Designing a nanobody against ribonuclease HII

This site poses two chemical problems at once. A helical face displays aliphatic and aromatic side chains, while a nearby strand offers backbone hydrogen-bonding groups and a positively charged lysine. A binder has to accommodate both. The target is ribonuclease HII from Eubacteriales, possibly a single domain of it, and the binder is a 120-residue nanobody. Nothing here is measured in the laboratory: every structure and binding effect is a computational prediction.

Target sequence: MIKLSIFHMNAFLRAADSCTDAVYLVCRDGTKKNINKQYDIQQDLRKQHKENKNYLRLTLDTPNYDDYLKLVYFFISNC

Starting nanobody: QVQLQESGGGLVQPGGSLRLSCTASESTSSILMMGWYRQISGKERELVARILSRPGGIDYSDSVKGRFTITRDNTKNTVYLQMNSLKRGDTAVYYCNAIRIKDGEPRAIWGQGTQVTVSS

Numbering runs sequentially along each chain, without an antibody scheme. Residues belong to the nanobody unless marked as the target's, and CDR1, CDR2 and CDR3 are its binding loops. Each candidate is made from the working design, the best so far, and compared with it.

1. Q: What does Leu32→Val/Gly104→Pro do? A: It underperforms in silico by a wide margin. In CDR1, Leu32 rests against target Val72, which the shorter valine hardly reaches. In CDR3, Pro104 keeps glycine's backbone hydrogen bond with target Lys3 and adds contact with target Met1, Ile2 and Lys3, but Asp103 loses its backbone bond to that lysine. Ile99 and Ile101 also gain contacts, evidently without compensating. Either mutation could be responsible, and neither is kept.

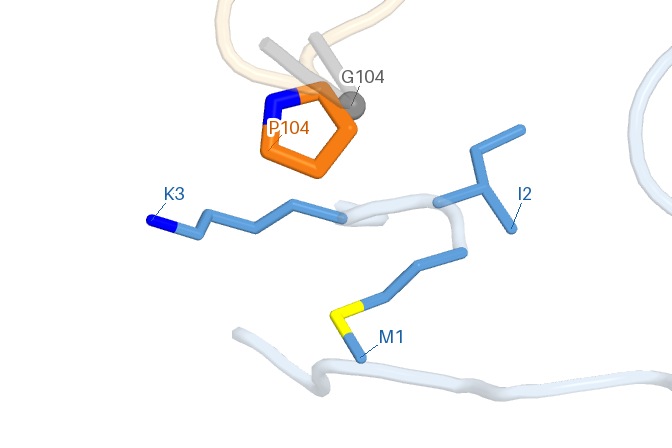
Gly104→Pro beside target Met1, Ile2 and Lys3, with the old side chain gray, the new one orange and target residues blue, as in all close-ups. Dashes in these pictures mark polar contacts in a single prediction; the discussion ignores those that don't recur across predictions.

2. Q: How does Leu32→Met/Arg107→His compare? A: Predicted binding is essentially unchanged. Flexible, nonpolar methionine preserves the contact with target Val72 and extends to target Tyr68. At CDR3 position 107, histidine only grazes target Phe75, as arginine does. The extra contact brings no net benefit, so the starting sequence remains the working design.

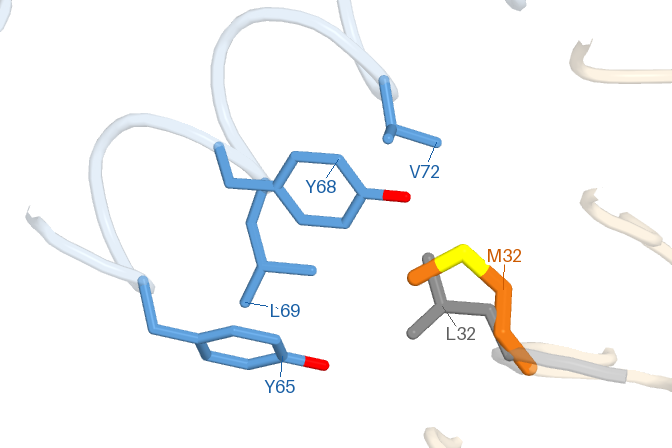
Leu32→Met with target Tyr65, Tyr68, Leu69 and Val72.

3. Q: What follows from Ile101→Leu/Glu105→Asn in CDR3? A: The modelled interaction gets much weaker. In the working design, Ile101 brushes target Tyr68 and Glu105 forms a salt bridge with target Arg57. Neutral asparagine cannot supply that charge pairing, and leucine's different branching might disturb the loop. The candidate has no reliable bound structure, however, so its contacts cannot settle the cause. It is dropped.

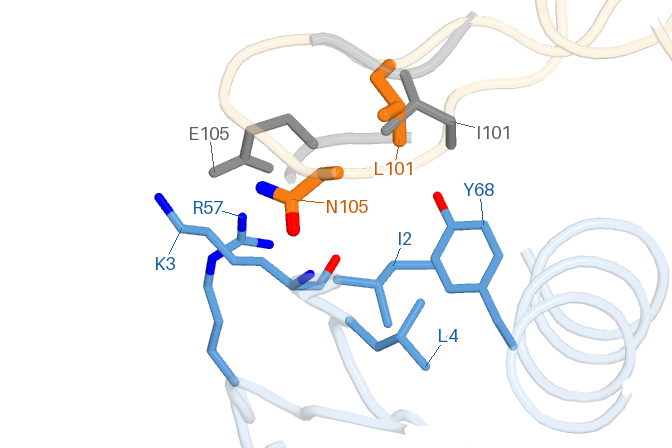
Glu105→Asn and Ile101→Leu, laid onto the earlier design's pose, with target Ile2, Lys3, Leu4, Arg57 and Tyr68.

4. Q: What is the effect of Glu105→Asp/Pro106→Ile? A: The pair is predicted to weaken binding sharply, and the nanobody's placement becomes uncertain. Aspartate retains the charge that pairs with target Arg57 but has less reach. Pro106 normally lies against target Ile2 and Phe75, and isoleucine, although hydrophobic, lacks the ring that restrains the backbone. Loss of that restraint is one possible cause. The working design stays.

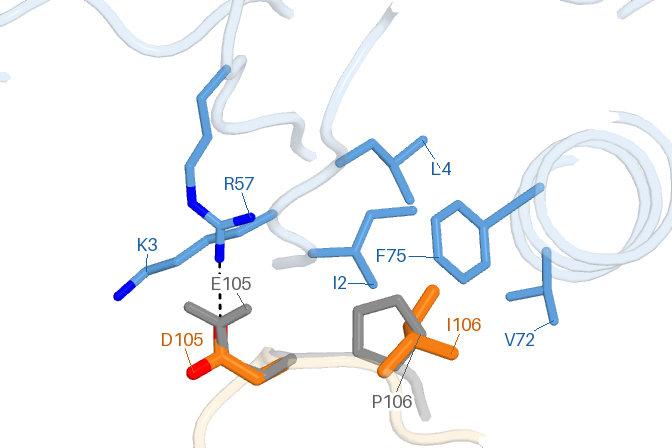
Pro106→Ile and Glu105→Asp near target Ile2, Lys3, Leu4, Arg57, Val72 and Phe75.

5. Q: How does Leu32→Gln/Ala108→Gly fare? A: It heavily underperforms in silico, with no dependable binding geometry. Glutamine replaces the hydrocarbon facing target Val72 with a polar amide. Glycine removes the CDR3 methyl group that meets target Phe75 and frees the backbone. Both changes plausibly erode the nonpolar interface, and both are discarded.

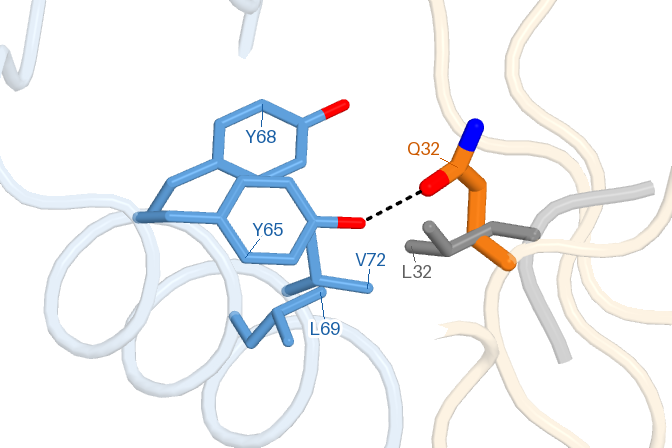
Leu32→Gln alongside target Tyr65, Tyr68, Leu69 and Val72.

6. Q: What happens with Leu52→Phe/Glu105→Tyr? A: Predicted binding weakens greatly. In the working design, Leu52 of CDR2 sits against target Leu69, and Glu105 pairs with target Arg57. Two bulky aromatic rings may be hard to accommodate in their place, but the complex is too uncertain to show a clash. Neither mutation goes forward.

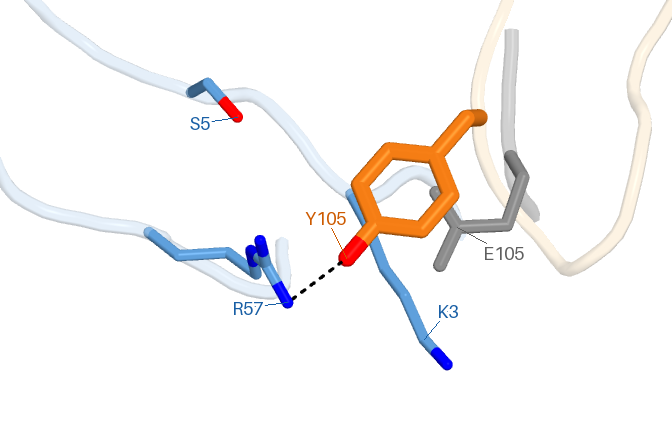
Glu105→Tyr near target Lys3, Ser5 and Arg57.

7. Q: Where does Ile101→Ala/Pro106→Met leave the design? A: The modelled interaction becomes far weaker, and no trustworthy arrangement emerges. Alanine trims a side chain that only skims target Tyr68, while methionine puts a flexible chain where proline's ring meets target Ile2 and Phe75. Either could alter the shape of CDR3, since even a residue with little target contact may support its loop. The pair is set aside.

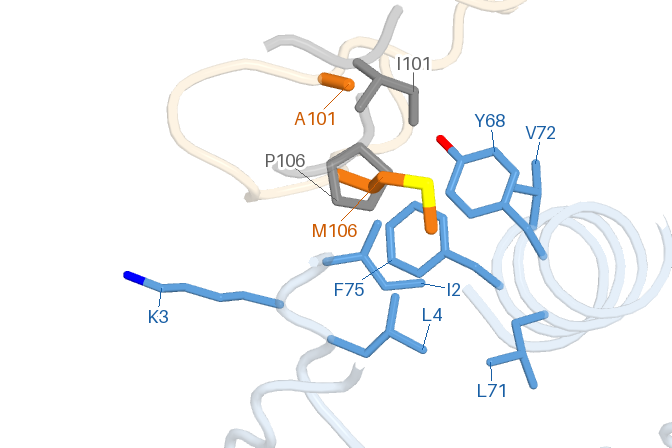
Pro106→Met and Ile101→Ala with target Ile2, Lys3, Leu4, Tyr68, Leu71, Val72 and Phe75.

8. Q: What does Ile99→Val/Glu105→Val do in CDR3? A: It outperforms the working design in silico. Val99 maintains isoleucine's contact with target Ile76 using one carbon fewer. Val105 gives up the salt bridge to target Arg57 and lies against target Lys3 instead. Pro106 gains contact with target Leu4, while Asp103 loses its backbone bond to target Lys3. Valine favors extended backbones and may seat the loop better along the strand, although the two mutations cannot be credited separately. This becomes the working design.

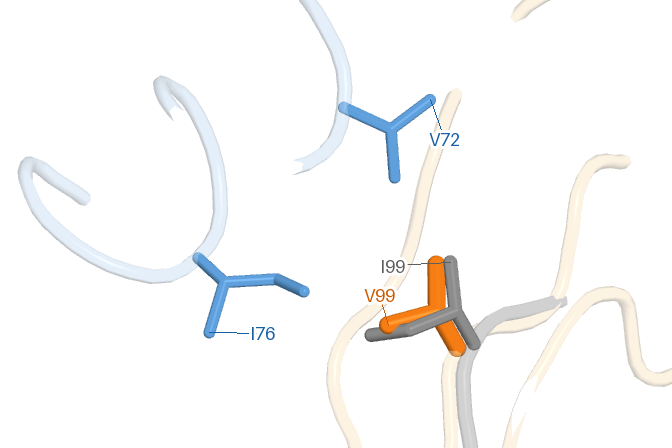
Ile99→Val beside target Val72 and Ile76.

9. Q: How does the design respond to Arg54→Val/Pro106→Phe? A: This candidate is predicted to weaken binding severely and lacks a credible bound position. Valine shortens the CDR2 side chain that lies against target Tyr65. Phenylalanine puts a large ring where compact proline fits among target Ile2, Leu4 and Phe75, which may spoil both fit and loop shape. Neither is adopted.

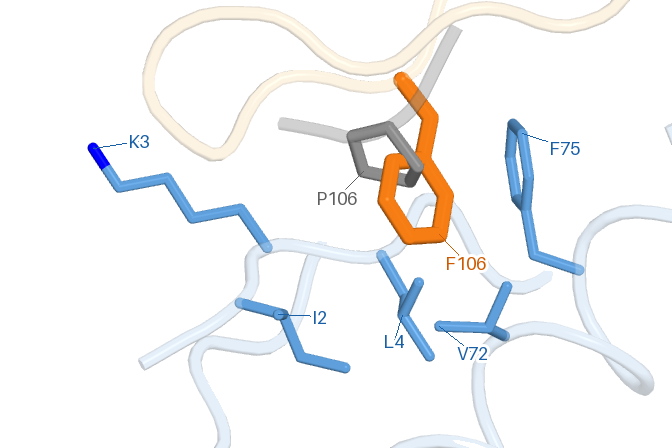
Pro106→Phe among target Ile2, Lys3, Leu4, Val72 and Phe75.

10. Q: What comes of Leu52→Met/Ile101→Ser? A: It underperforms badly in silico, and its docking is unresolved. Methionine exchanges the branched side chain against target Leu69 for a linear one, while serine puts a small polar group near target Tyr68. The repeated setbacks involving position 101 hint at a structural role for isoleucine, but each includes a second mutation. The working design stands.

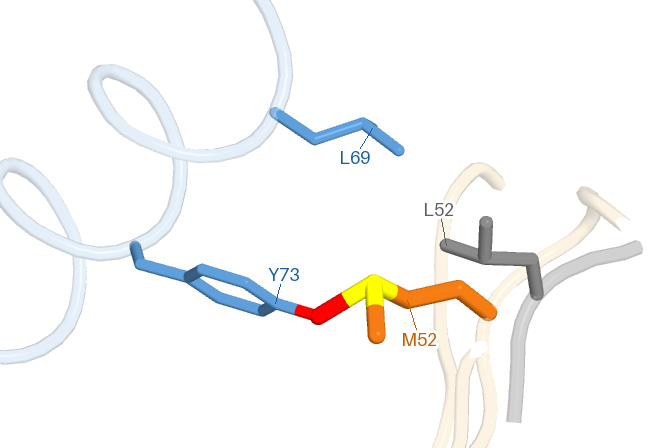
Leu52→Met next to target Leu69 and Tyr73.

11. Q: What is the result of Gly104→Asp/Val105→Glu? A: The modelled interaction holds about steady. Asp104 retains the backbone hydrogen bond with target Lys3 and adds contact with target Met1 and Lys3. Glu105 restores the salt bridge to target Arg57 in exchange for valine's contact with target Lys3. The two effects may cancel, or both may be small. The candidate is not carried forward.

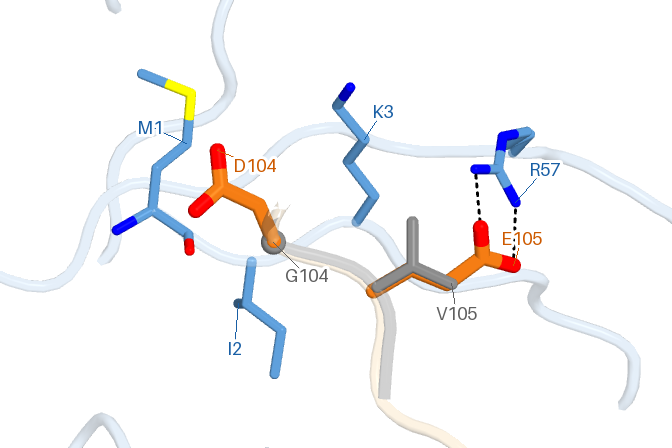
Gly104→Asp and Val105→Glu with target Met1, Ile2, Lys3 and Arg57.

12. Q: How does Pro55→Arg/Gly104→Asp perform? A: The combination is predicted to strengthen binding. In CDR2, Pro55 has no lasting contact with the target, whereas Arg55 lies against target Tyr65, taking over from Arg54. Arginine's long chain and flat charged group suit an aromatic ring. Asp104 again meets target Met1 and Lys3 and keeps the backbone bond, this time with Val105 beside it. Either mutation could supply the gain, and both enter the working design.

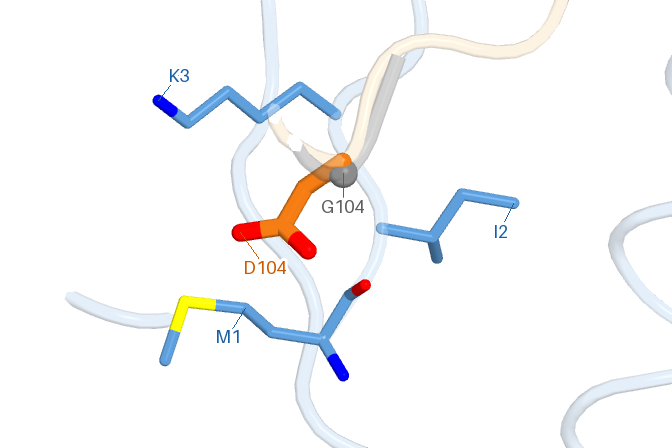
Gly104→Asp beside target Met1, Ile2 and Lys3.

13. Q: What does Asp59→Glu/Arg107→Phe change? A: It performs about equally in silico. Asp59 in CDR2 hydrogen-bonds to target Tyr73, while the longer glutamate makes only glancing contact. Phe107, like arginine, stays at the fringe of target Phe75. The hydrogen bond therefore appears dispensable in this pairing. With no gain, the working design is retained.

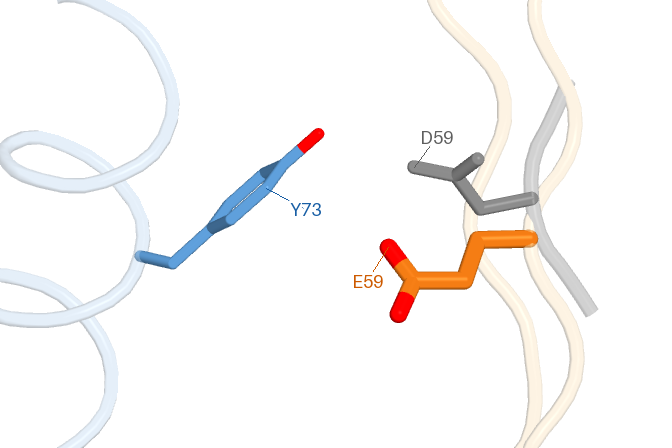
Asp59→Glu near target Tyr73.

14. Q: What is the outcome of Leu32→Lys/Leu52→Gln? A: The modelled interaction gets weaker. Lys32 fails to hold leucine's contact with target Val72, and neighboring Met33 loses its contact with that valine too. Gln52 still lies against target Leu69, but brings an amide to a hydrocarbon surface. Charged and polar groups probably suit this helical patch less well than the leucines, which remain in place.

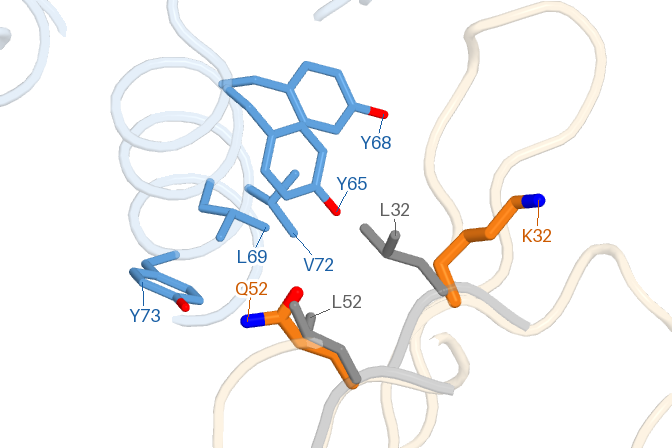
Leu52→Gln and Leu32→Lys facing target Tyr65, Tyr68, Leu69, Val72 and Tyr73.

15. Q: How does Leu32→Ile/Pro106→Leu turn out? A: Predicted binding weakens markedly. Ile32 still meets target Val72. Leu106 keeps target Leu4 and Phe75 but trades target Ile2 for Val72, and Asp104 loses its side-chain contact with target Lys3. This suggests that CDR3 sits less snugly on the strand without proline, although altered branching at position 32 may contribute. The candidate is rejected.

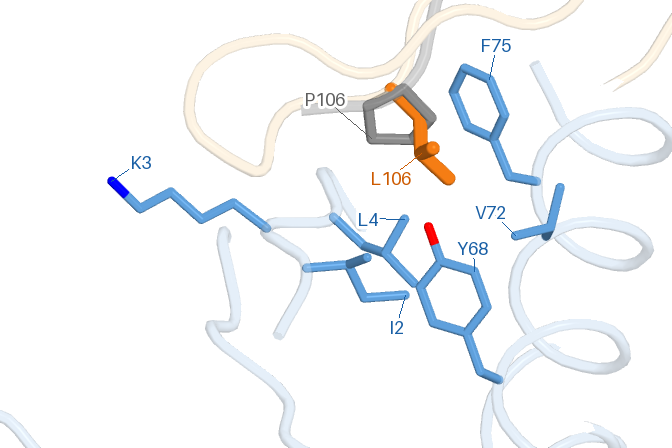
Pro106→Leu with target Ile2, Lys3, Leu4, Tyr68, Val72 and Phe75.

16. Q: What effect has Arg55→His/Asn97→Ile? A: Predicted binding stays roughly level. His55 does not sustain arginine's contact with target Tyr65. In CDR3, nonpolar Ile97 settles against target Ile76, which asparagine scarcely reaches, and Met33 shifts from target Val72 to Ile76. A gain in one place may offset a loss in the other. The working design keeps Arg55 and Asn97.

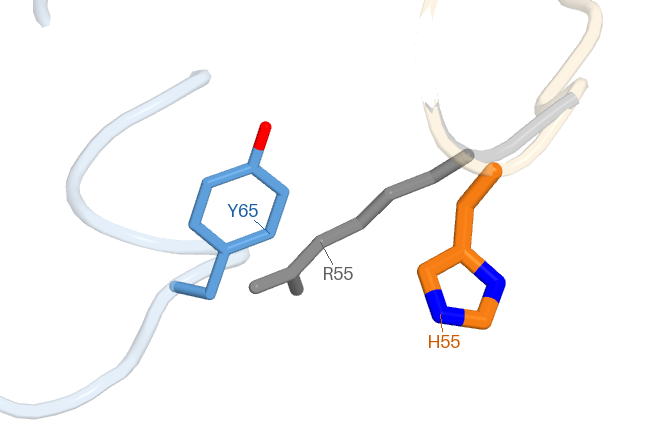
Arg55→His beside target Tyr65.

17. Q: What happens with Met33→Phe/Asp59→Ile? A: It underperforms substantially in silico. Phe33 in CDR1 retains methionine's contacts with target Val72 and Tyr73, while Ile59 cannot make aspartate's hydrogen bond to that tyrosine. Leu32 gains target Tyr68 and Leu69, but framework residues Tyr37 and Trp110 lose target Ile76, and Ala108 loses target Phe75. Since Glu59 also gives up the hydrogen bond without an evident penalty, the rigid ring displacing the helix is a plausible, unproven explanation. Both mutations are dropped.

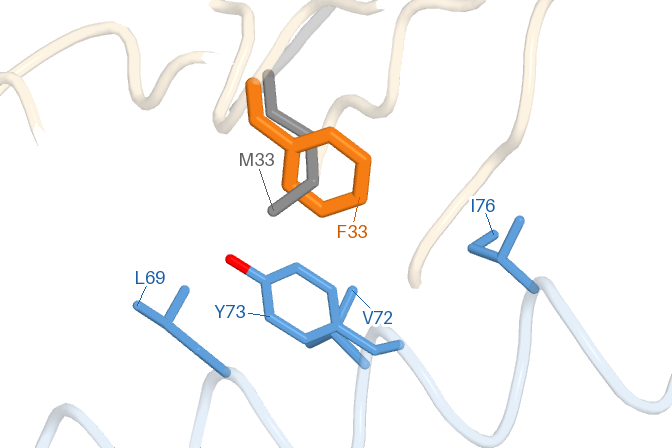
Met33→Phe with target Leu69, Val72, Tyr73 and Ile76.

18. Q: How does Leu52→Ala/Arg107→Tyr compare? A: It is predicted to weaken binding. Alanine is almost out of reach of target Leu69, and Tyr107 remains as marginal to target Phe75 as arginine. Leu32 picks up target Tyr68 and Leu69, and Val99 picks up target Val72, apparently without making up the loss. Other changes at position 107 appear tolerated, so the shortened side chain at 52 is the likelier cause. The working design is unchanged.

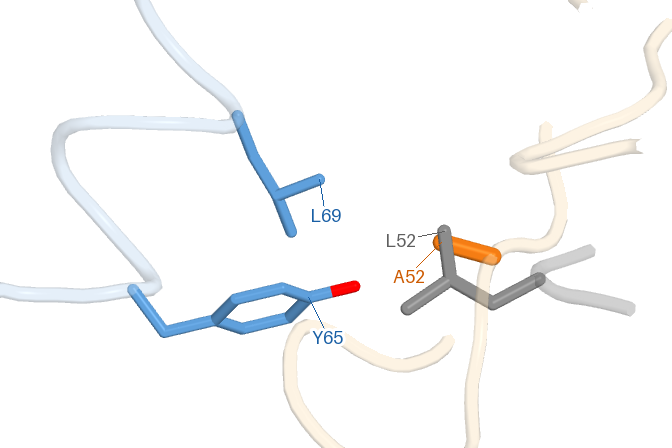
Leu52→Ala near target Tyr65 and Leu69.

The best design overall is candidate 12, carrying Pro55→Arg/Ile99→Val/Gly104→Asp/Glu105→Val. It outperforms the starting nanobody in silico, and its interface is modelled with confidence.

Final sequence: QVQLQESGGGLVQPGGSLRLSCTASESTSSILMMGWYRQISGKERELVARILSRRGGIDYSDSVKGRFTITRDNTKNTVYLQMNSLKRGDTAVYYCNAVRIKDDVPRAIWGQGTQVTVSS

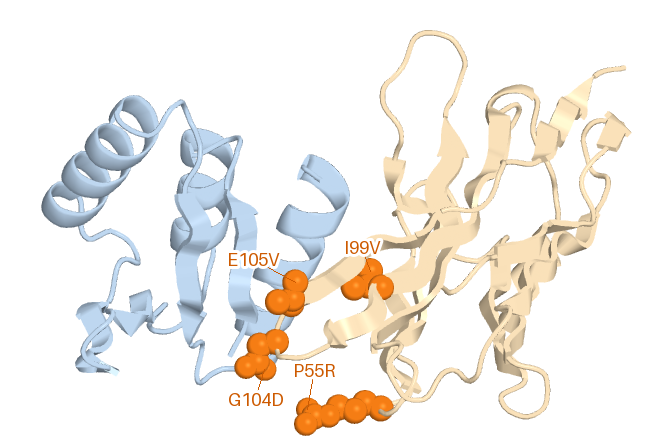
The whole final complex, with the target pale blue, the binder pale orange and side chains that differ from the start as orange spheres.

What does this target want from a binder? Along the helix, the predictions favor moderately sized nonpolar side chains: leucine or methionine at 32 against target Val72, Met33 against target Val72 and Tyr73, and Leu52 against target Leu69. Val99, Tyr37 and Trp110 cover target Ile76, and Ala108 meets target Phe75. Arg55 and Arg50 lie against target Tyr65 and Tyr73 respectively, with Asp59 adding a hydrogen bond to the latter.

At the strand, the predictions favor Asp104 with its backbone bond to target Lys3, compact Val105 beside it, and Pro106 among target Ile2, Leu4 and Phe75. The salt bridge to target Arg57 appears optional, and position 107 seems permissive. They disfavor replacing Pro106, Leu52 or Ile101, putting polar groups at 32, and adding aromatic bulk at 33. Because every candidate carries two mutations, these preferences are inferences, best supported where several different replacements point the same way.